Substitutions in an antibody Fv against an HMA domain-containing protein

The target is an HMA domain-containing protein from Mycoplasmatota, or possibly one domain of it: MDMEKHMSIKGITCAGCLNRIDQGLKALGVFKFDYDFVNHDALIFYDDEDTSIDEIIKTINDMGYEANSI

The starting binder is an antibody Fv: VH: EVQLVESGPGLVKPSETLSLTCTVSRFSISRYILTWIRQPPGKGLEWIGGIDYRGTTYYSSWAKSRVTISVDTSKNQFSLKLSSVTAADTAVYYCARYDVWVSVETRSRLLWGQGTLVTVSS VL: DIQMTQSPSSLSASVGDRVTITCQSIKSLDFNGVGWYQQKPGKAPKLLIYETDKLESGVPSRFSGSGSGTDFTLTISSLQPEDFATYYCAGFDDEETRLTFGQGTKVEIK

Here is the predicted structure of the unmutated complex.
């Protein structure tokens, strides 16, 4: 089932950061990642048969960012 | 294509309030910082302030005491009010839109209106 | 407010010259870099370069941008008659949510 989840991500300081996160999330099966660089909000689009919000948050946090479910 | 159009009086008396409206033709005002920029004759560009999709306002340091920016999402409009004007406030006023939602495929840009001259004169 | 300093404030050049304009910010602009804008008298600024080095659609390839951190450059590789204008850099401070312009560089015909 296609899921759309809203979360906060802190620690993104450059375009290279977005590329790193996007590549890590694509490896989980996330098919779209949009980021609001003013409010530090993100929209994550994934299939819940491929991954979970907890796995996505862990992956982002393991990269050194701070992701929290909203 | 998106268009931003400034409207309002071209002449304002000293001590009164300058009031401008910007209409954004194609997209909802959400997802952007909507901003005002001015240019006094013969001078450079000066950012005044902006408003984001949550309704949070941001002002340059000189603007905080005199400027109010507001949005009407139902009309795709946002406005500028600048109080207590003097001749120094004579300028071309631009509205603009700054995209805040990005992905690796899309990048932020500042898109400008055409500008409107406002003259402060008795 | 973030400070953006352009250099030079004006220059004279001939058609065919290579022109270089610099922009320095007090804060690092690693996230969005700078935008470069061209303005002719009586007209709104026109976007040339976004994100430091990305050429806007329809802008001639003689325009290029470079830089990182606090130091940015606009280059016109072979100046054309239509390139005599004023150029501005613009930076967005994502921490304070502020847009700032350099003071401008006027490029005049020699």
């Amino acid at each position: 089932m296609d899921m759309e989840k809203h979360m906060s991500i802190k620690g993104i300081t450059c375009a290279g950061c977005l590329n790193r996160i996007d590549q890590g999330l694509k490896a989980l099966g996330v098919f779209k990642f949009d980021y609001d660089f003013v409010n530090h909000d993100a929209l994550i689009f994934y299939d819940d048969e491929d991954t979970s919000i907890d796995e996505i948050i862990k992956t982002i946090n393991d990269m050194g960012y701070e992701a929290n479910s909203i | 294509e998106v268009q931003l159009v400034e409207s309002g009086p071209g002449l304002v008396k000293p001590s009164e309030t300058l009031s401008l409206t910007c209409t954004v033709s194609r997209f909802s005002i959400s997802r952007y910082i909507l901003t005002w920029i001015r240019q006094p004759p013969g001078k450079g560009l000066e950012w005044i302030g902006g408003i984001d999709y949550r309704g949070t306002t941001y002002y340059s340091s000189w603007a905080k005491s005199r400027v109010t920016i507001s949005v009407d999402t139902s009309k795709n409009q946002f406005s500028l009010k600048l109080s207590s004007v003097t001749a120094a406030d004579t300028a071309v006023y631009y509205c603009a839109r700054y995209d805040v939602w990005v992905s690796v495929e899309t990048r932020s840009r500042l898109l400008w209106g055409q500008g409107t001259l406002v003259t402060v004169s008795s | 407010d973030i400070q953006m300093t352009q250099s030079p404030s004006s220059l004279s050049a001939s058609v065919g010259d290579r022109v270089t304009i610099t922009c320095q910010s007090i804060k690092s602009l690693d996230f969005n870099g700078v935008g470069w804008y061209q303005q002719k008298p009586g007209k709104a600024p026109k976007l040339l370069i976004y994100e430091t080095d990305k050429l806007e659609s329809g802008v001639p390839s003689r325009f290029s941008g470079s830089g990182s951190g606090t130091d940015f450059t606009l280059t016109i590789s072979s100046l054309q008659p239509e390139d005599f204008a004023t150029y501005y850099c613009a930076g967005f401070d994502d921490e304070e949510t502020r847009l700032t312009f350099g003071q401008g560089t006027k490029v005049e015909i020699k």

Binder residues carry the prefix H: for the heavy chain or L: for the light chain, and target residues have no prefix. Numbering runs sequentially along each chain and follows no antibody scheme. Every structure and every change in binding here is computed, not measured.

The site includes a target strand bearing D34, Y35 and D36, the following loop of F37, V38 and N39, and the next strand at D41 to L43. CDR-H3 lies along this stretch and forms backbone hydrogen bonds with Y35 and F37, while H:V104 reaches N19 and D22 on a helix. H:R54 of CDR-H2 makes a salt bridge with D41. From the light chain, L:F92 rests on F37 and V38, and L:F31 meets Y35, F37 and another loop at I12 to C14.

Each mutant is made from, and compared with, the best design so far, called the parent.

The first mutant has W to H at position H:101 in CDR-H3, where the tryptophan spreads across D34, Y35, D36, D41, A42 and L43. Following this substitution, the Fv is predicted to bind the target less tightly. The mutant cannot be placed reliably on the target, so its contacts are unknown. Histidine is smaller and more polar, and probably cannot cover both strands as the broad indole ring does. The starting design remains the parent.

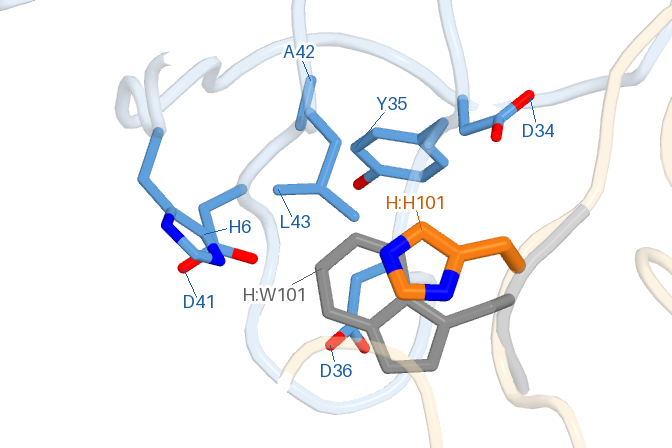
W to H at position H:101, with the old side chain in gray, the new one in orange, and target residues including D34 to D36 and D41 to L43 in blue. Only one of the repeated predictions is pictured each time, with dashes for its possible hydrogen bonds; some don't hold up in repeat predictions, and the text doesn't count them.

Next door comes V to I at position H:100. The valine touches V38 and shares a backbone hydrogen bond with F37. Were the binder to take on this substitution, the expected result would be an improvement in binding. Isoleucine keeps the hydrogen bond and lies against D36 and F37 as well as V38. It likely fills a little spare room while preserving the branch at the beta carbon, a shape that suits an extended backbone. This mutant becomes the parent.

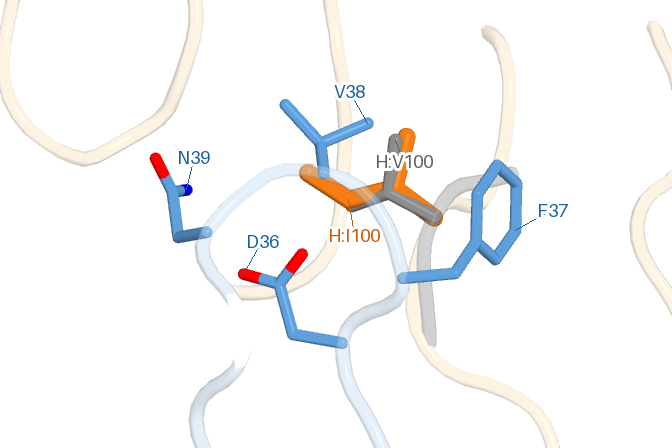
V to I at position H:100, beside target D36, F37, V38 and N39.

Further along CDR-H3 is S to D at position H:103, where the serine only grazes L18, F33 and D34. As modeled, the substitution appears to impair binding severely. No trustworthy arrangement of the complex emerges, and serine stays. A negative charge near D34 could be unfavorable, but this mutant alone cannot separate charge from size or from the loss of the hydroxyl.

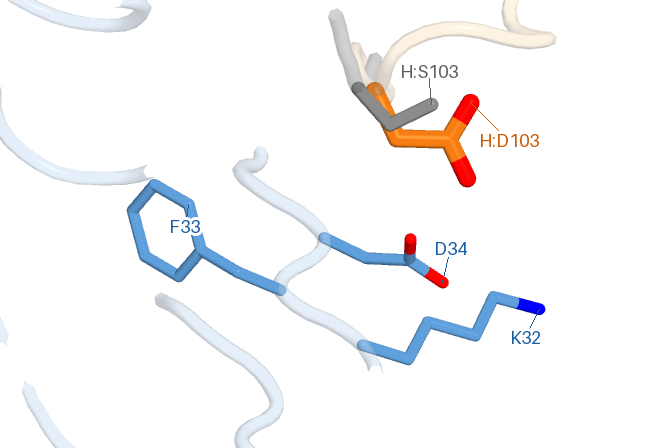
S to D at position H:103, near target K32, F33 and D34.

S to A at position H:103 removes the hydroxyl from the same lightly engaged serine and adds no charge or bulk. Against the parent, this is predicted to leave the Fv a much poorer binder. Its placement on the target is again uncertain, and the substitution is dropped. Neither charge nor crowding accounts for alanine, so serine itself seems to matter, perhaps by helping the loop hold its shape.

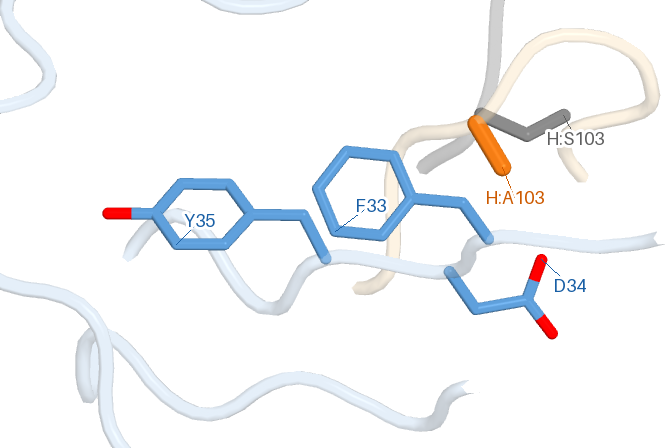
S to A at position H:103, near target F33, D34 and Y35.

In CDR-L3, T to V at position L:97 changes a threonine that sits against V38. Following this substitution, the Fv is expected to bind more tightly. Valine touches the same target residue. The two side chains have nearly the same shape, with a methyl in place of the hydroxyl, so the gain plausibly comes from giving hydrophobic V38 a wholly nonpolar neighbor. The parent now carries H:I100 and L:V97.

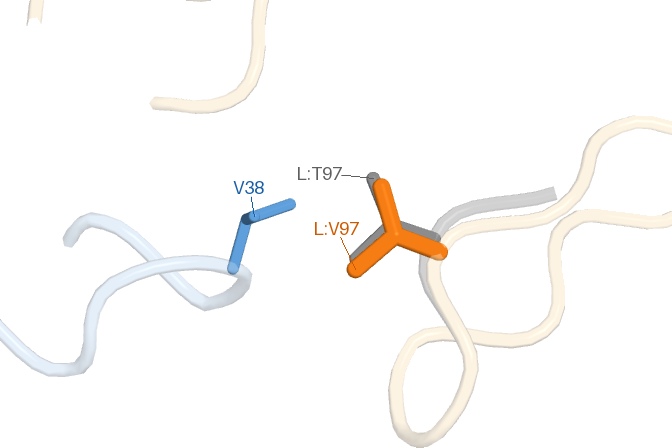
T to V at position L:97, beside target V38.

In the same loop, E to D at position L:95 shortens a glutamate that has no lasting contact with the target. Were the binder to adopt it, the computed result would be essentially no change in binding. Aspartate also stays clear of the target and keeps the negative charge, which probably explains the indifference. The parent keeps its glutamate.

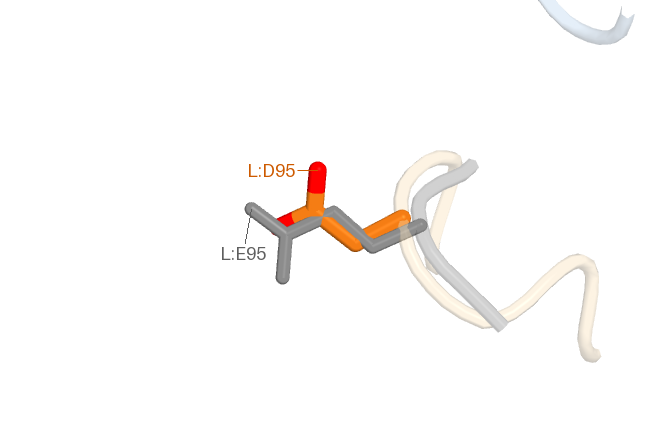
E to D at position L:95, with no target residue near enough to be drawn.

Back in CDR-H3, the isoleucine contacts D36, F37 and V38 and holds the backbone hydrogen bond to F37. What is modeled in this case is I to L at position H:100, and it appears to weaken binding greatly. The complex is too uncertain for contacts to be read, and isoleucine stays. Leucine has the same atoms but branches one carbon further out. Since valine and isoleucine both do better, beta branching seems to count for more here than hydrophobicity alone.

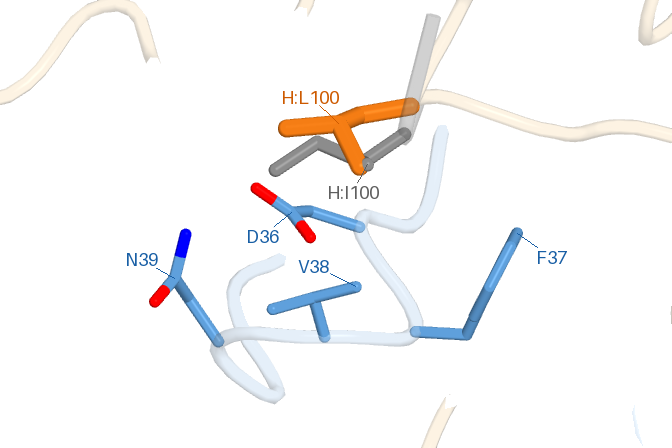
I to L at position H:100, beside target D36, F37, V38 and N39.

S to L at position H:103 puts a large nonpolar side chain where serine skims L18, F33 and D34. Relative to the parent, the mutant is predicted to be a far poorer binder. It has no dependable bound structure and is set aside. Charged, small and bulky replacements all fare badly, which supports a structural role for the serine, although its faint target contacts do not reveal one.

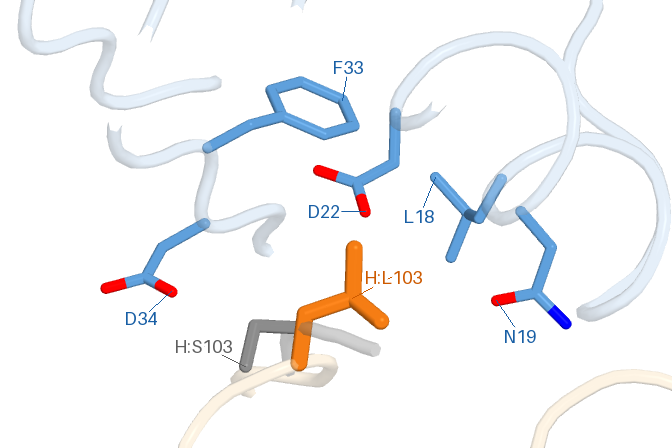
S to L at position H:103, near target L18, N19, D22, F33 and D34.

W to Y at position H:101 places another aromatic ring where tryptophan spans the strands at D34 to D36 and D41 to L43. Following this substitution, the Fv is predicted to bind much less tightly. Where the tyrosine would sit cannot be said with confidence, and tryptophan is retained. As with histidine, a single ring seems unable to stand in for the larger indole surface.

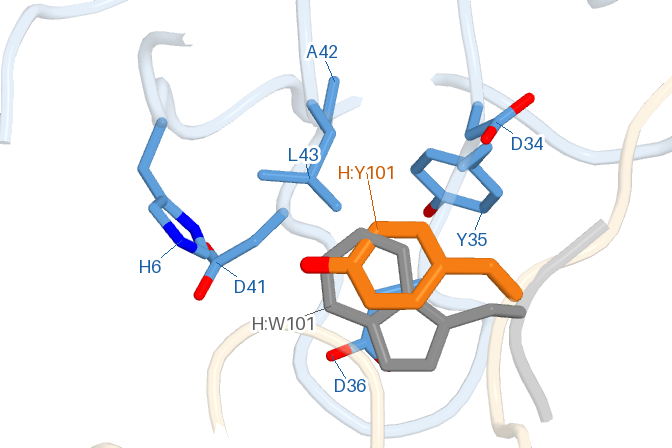
W to Y at position H:101, with target residues including D34 to D36 and D41 to L43.

In CDR-L3, D to T at position L:94 replaces an aspartate that lies against F37. Were the binder to take on this substitution, the predicted result would be a large improvement in binding. Threonine still touches F37, and new contacts appear in CDR-L1, where L:D30 meets C14 and forms a backbone hydrogen bond with A15. A neutral side chain with a methyl group probably suits the phenyl ring better than a carboxylate, which is costly to shield from water. It may also let the light chain settle closer to the target. L:T94 joins H:I100 and L:V97 in the parent.

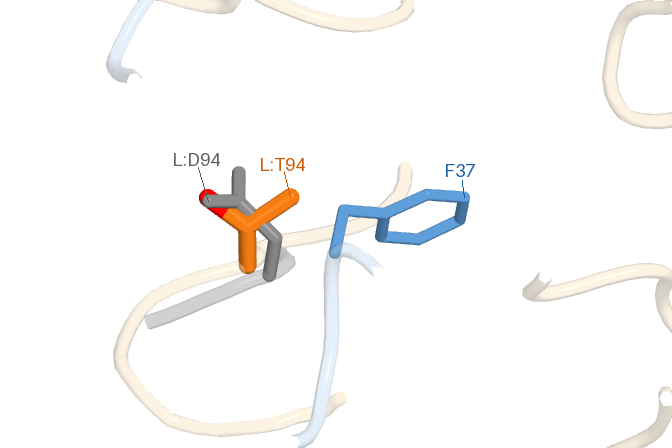
D to T at position L:94, beside target F37.

In this parent, H:V102 of CDR-H3 leans on F37 and makes a backbone hydrogen bond with Y35. What is modeled here is V to T at position H:102, and it appears to impair binding sharply. No reliable picture of the complex results, and valine stays. This reverses the exchange made at L:97, and the likely lesson is the same: a hydroxyl is a poor replacement for a methyl beside a nonpolar target side chain.

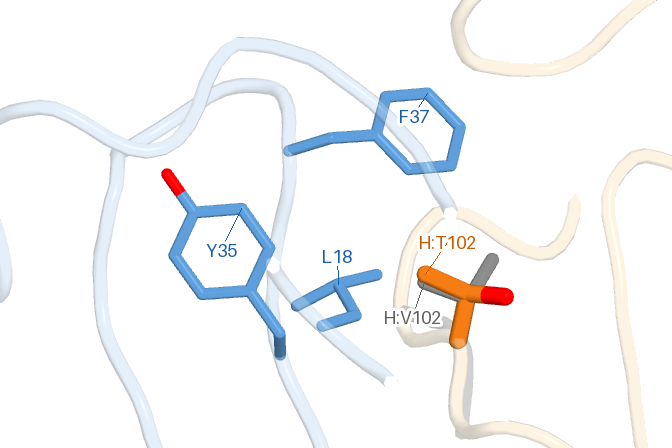
V to T at position H:102, near target L18, Y35 and F37.

In CDR-L1, N to Q at position L:32 lengthens an asparagine that just brushes F37. Against the parent, this is predicted to make the Fv a much poorer binder. Glutamine finds no stable target contact, and nearby L:D30 loses its contact with C14. The amide group is unchanged, so the extra length probably disturbs how the loop sits. The substitution is not kept.

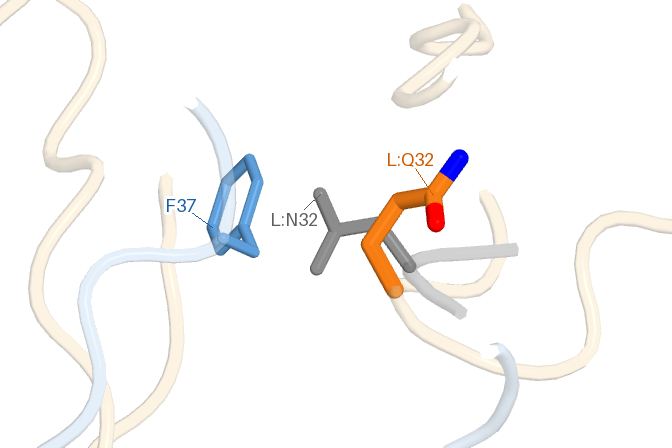
N to Q at position L:32, near target F37.

N to I at position L:32 turns that same asparagine at the edge of F37 into a branched nonpolar residue. Following this substitution, the Fv is expected to bind far less tightly. Isoleucine does settle against F37, H:V102 gains contact with Y35, and L:F31 reaches A15. However, L:D30 loses both its C14 contact and its hydrogen bond with A15. Both replacements at L:32 loosen the hold of L:D30, which suggests that asparagine supports the loop in a way that added contacts do not repay. The parent is unchanged.

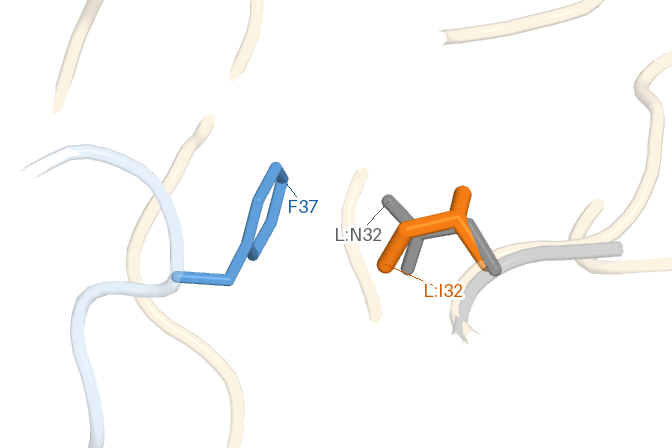
N to I at position L:32, near target F37.

E to D at position L:95 comes up again, now beside L:T94, with the glutamate still making no persistent target contact. Were this parent to take it on, predicted binding would stay about the same. Aspartate does not engage the target either, so side chain length here seems to matter little in either background. Glutamate remains.

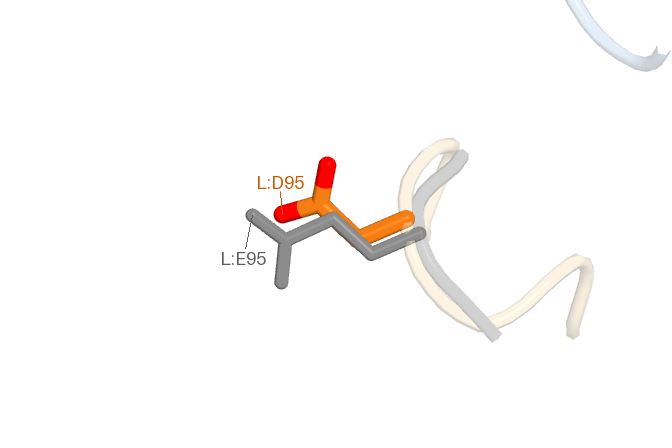
E to D at position L:95, with no target residue close enough to show.

V to I at position H:102 adds a carbon to the valine that touches F37 and pairs with the backbone of Y35. In the model, this appears to impair binding greatly. Isoleucine keeps both interactions and reaches L18, and H:S103 now rests on D34. Meanwhile H:V104 loses N19, and the hydrogen bond between L:D30 and A15 disappears. The extra bulk may shift the target against the loops, so the substitution favored at H:100 does not transfer to this position. Valine is kept.

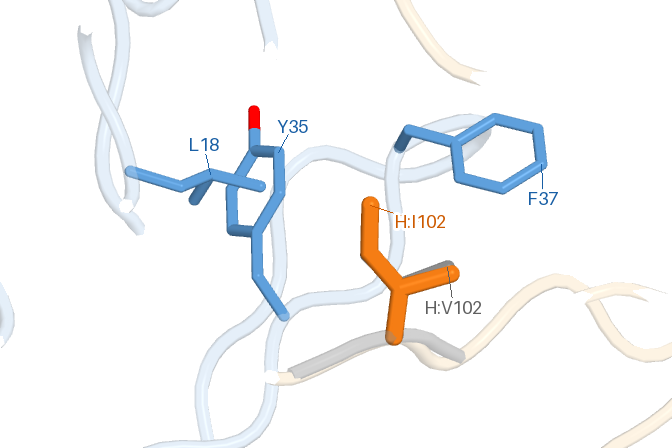
V to I at position H:102, near target L18, Y35 and F37.

The best design overall combines V to I at position H:100, T to V at position L:97 and D to T at position L:94. It is predicted to bind far better than the starting Fv, and its interface is modeled with confidence.

Its sequence is: VH: EVQLVESGPGLVKPSETLSLTCTVSRFSISRYILTWIRQPPGKGLEWIGGIDYRGTTYYSSWAKSRVTISVDTSKNQFSLKLSSVTAADTAVYYCARYDIWVSVETRSRLLWGQGTLVTVSS VL: DIQMTQSPSSLSASVGDRVTITCQSIKSLDFNGVGWYQQKPGKAPKLLIYETDKLESGVPSRFSGSGSGTDFTLTISSLQPEDFATYYCAGFDTEEVRLTFGQGTKVEIK

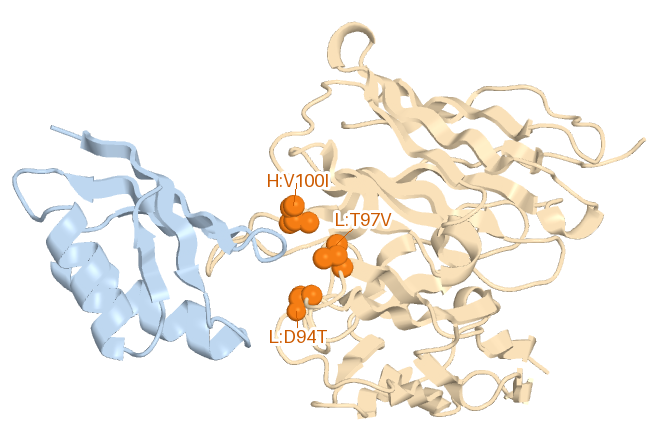
The whole final complex, with the target in pale blue, the binder in pale orange, and the side chains that differ from the start as orange spheres.

For this target, the predictions favor a binder that surrounds F37 and V38 with uncharged, largely nonpolar side chains. H:I100, L:T94 and L:V97 do this alongside H:V102 and the rings of H:Y98, L:F31 and L:F92. CDR-H3 supplies backbone hydrogen bonds to Y35 and F37, and its side chains appear to need an exact fit: a beta-branched residue, preferably isoleucine, at H:100, tryptophan across the strands at H:101, valine at H:102 and serine at H:103. Polar contacts complete the modeled interface, with H:Y53 hydrogen bonded to D36, H:R54 paired with D41 and the L:D30 backbone bonded to A15, although no mutant tests these positions directly.

The predictions disfavor leucine at H:100, a smaller ring at H:101, added polarity or bulk at H:102, and a carboxylate against F37 at L:94. They are indifferent to which acidic residue occupies L:95. They also favor leaving H:S103 and L:N32 alone, because a residue that scarcely meets the target may still position the residues that do.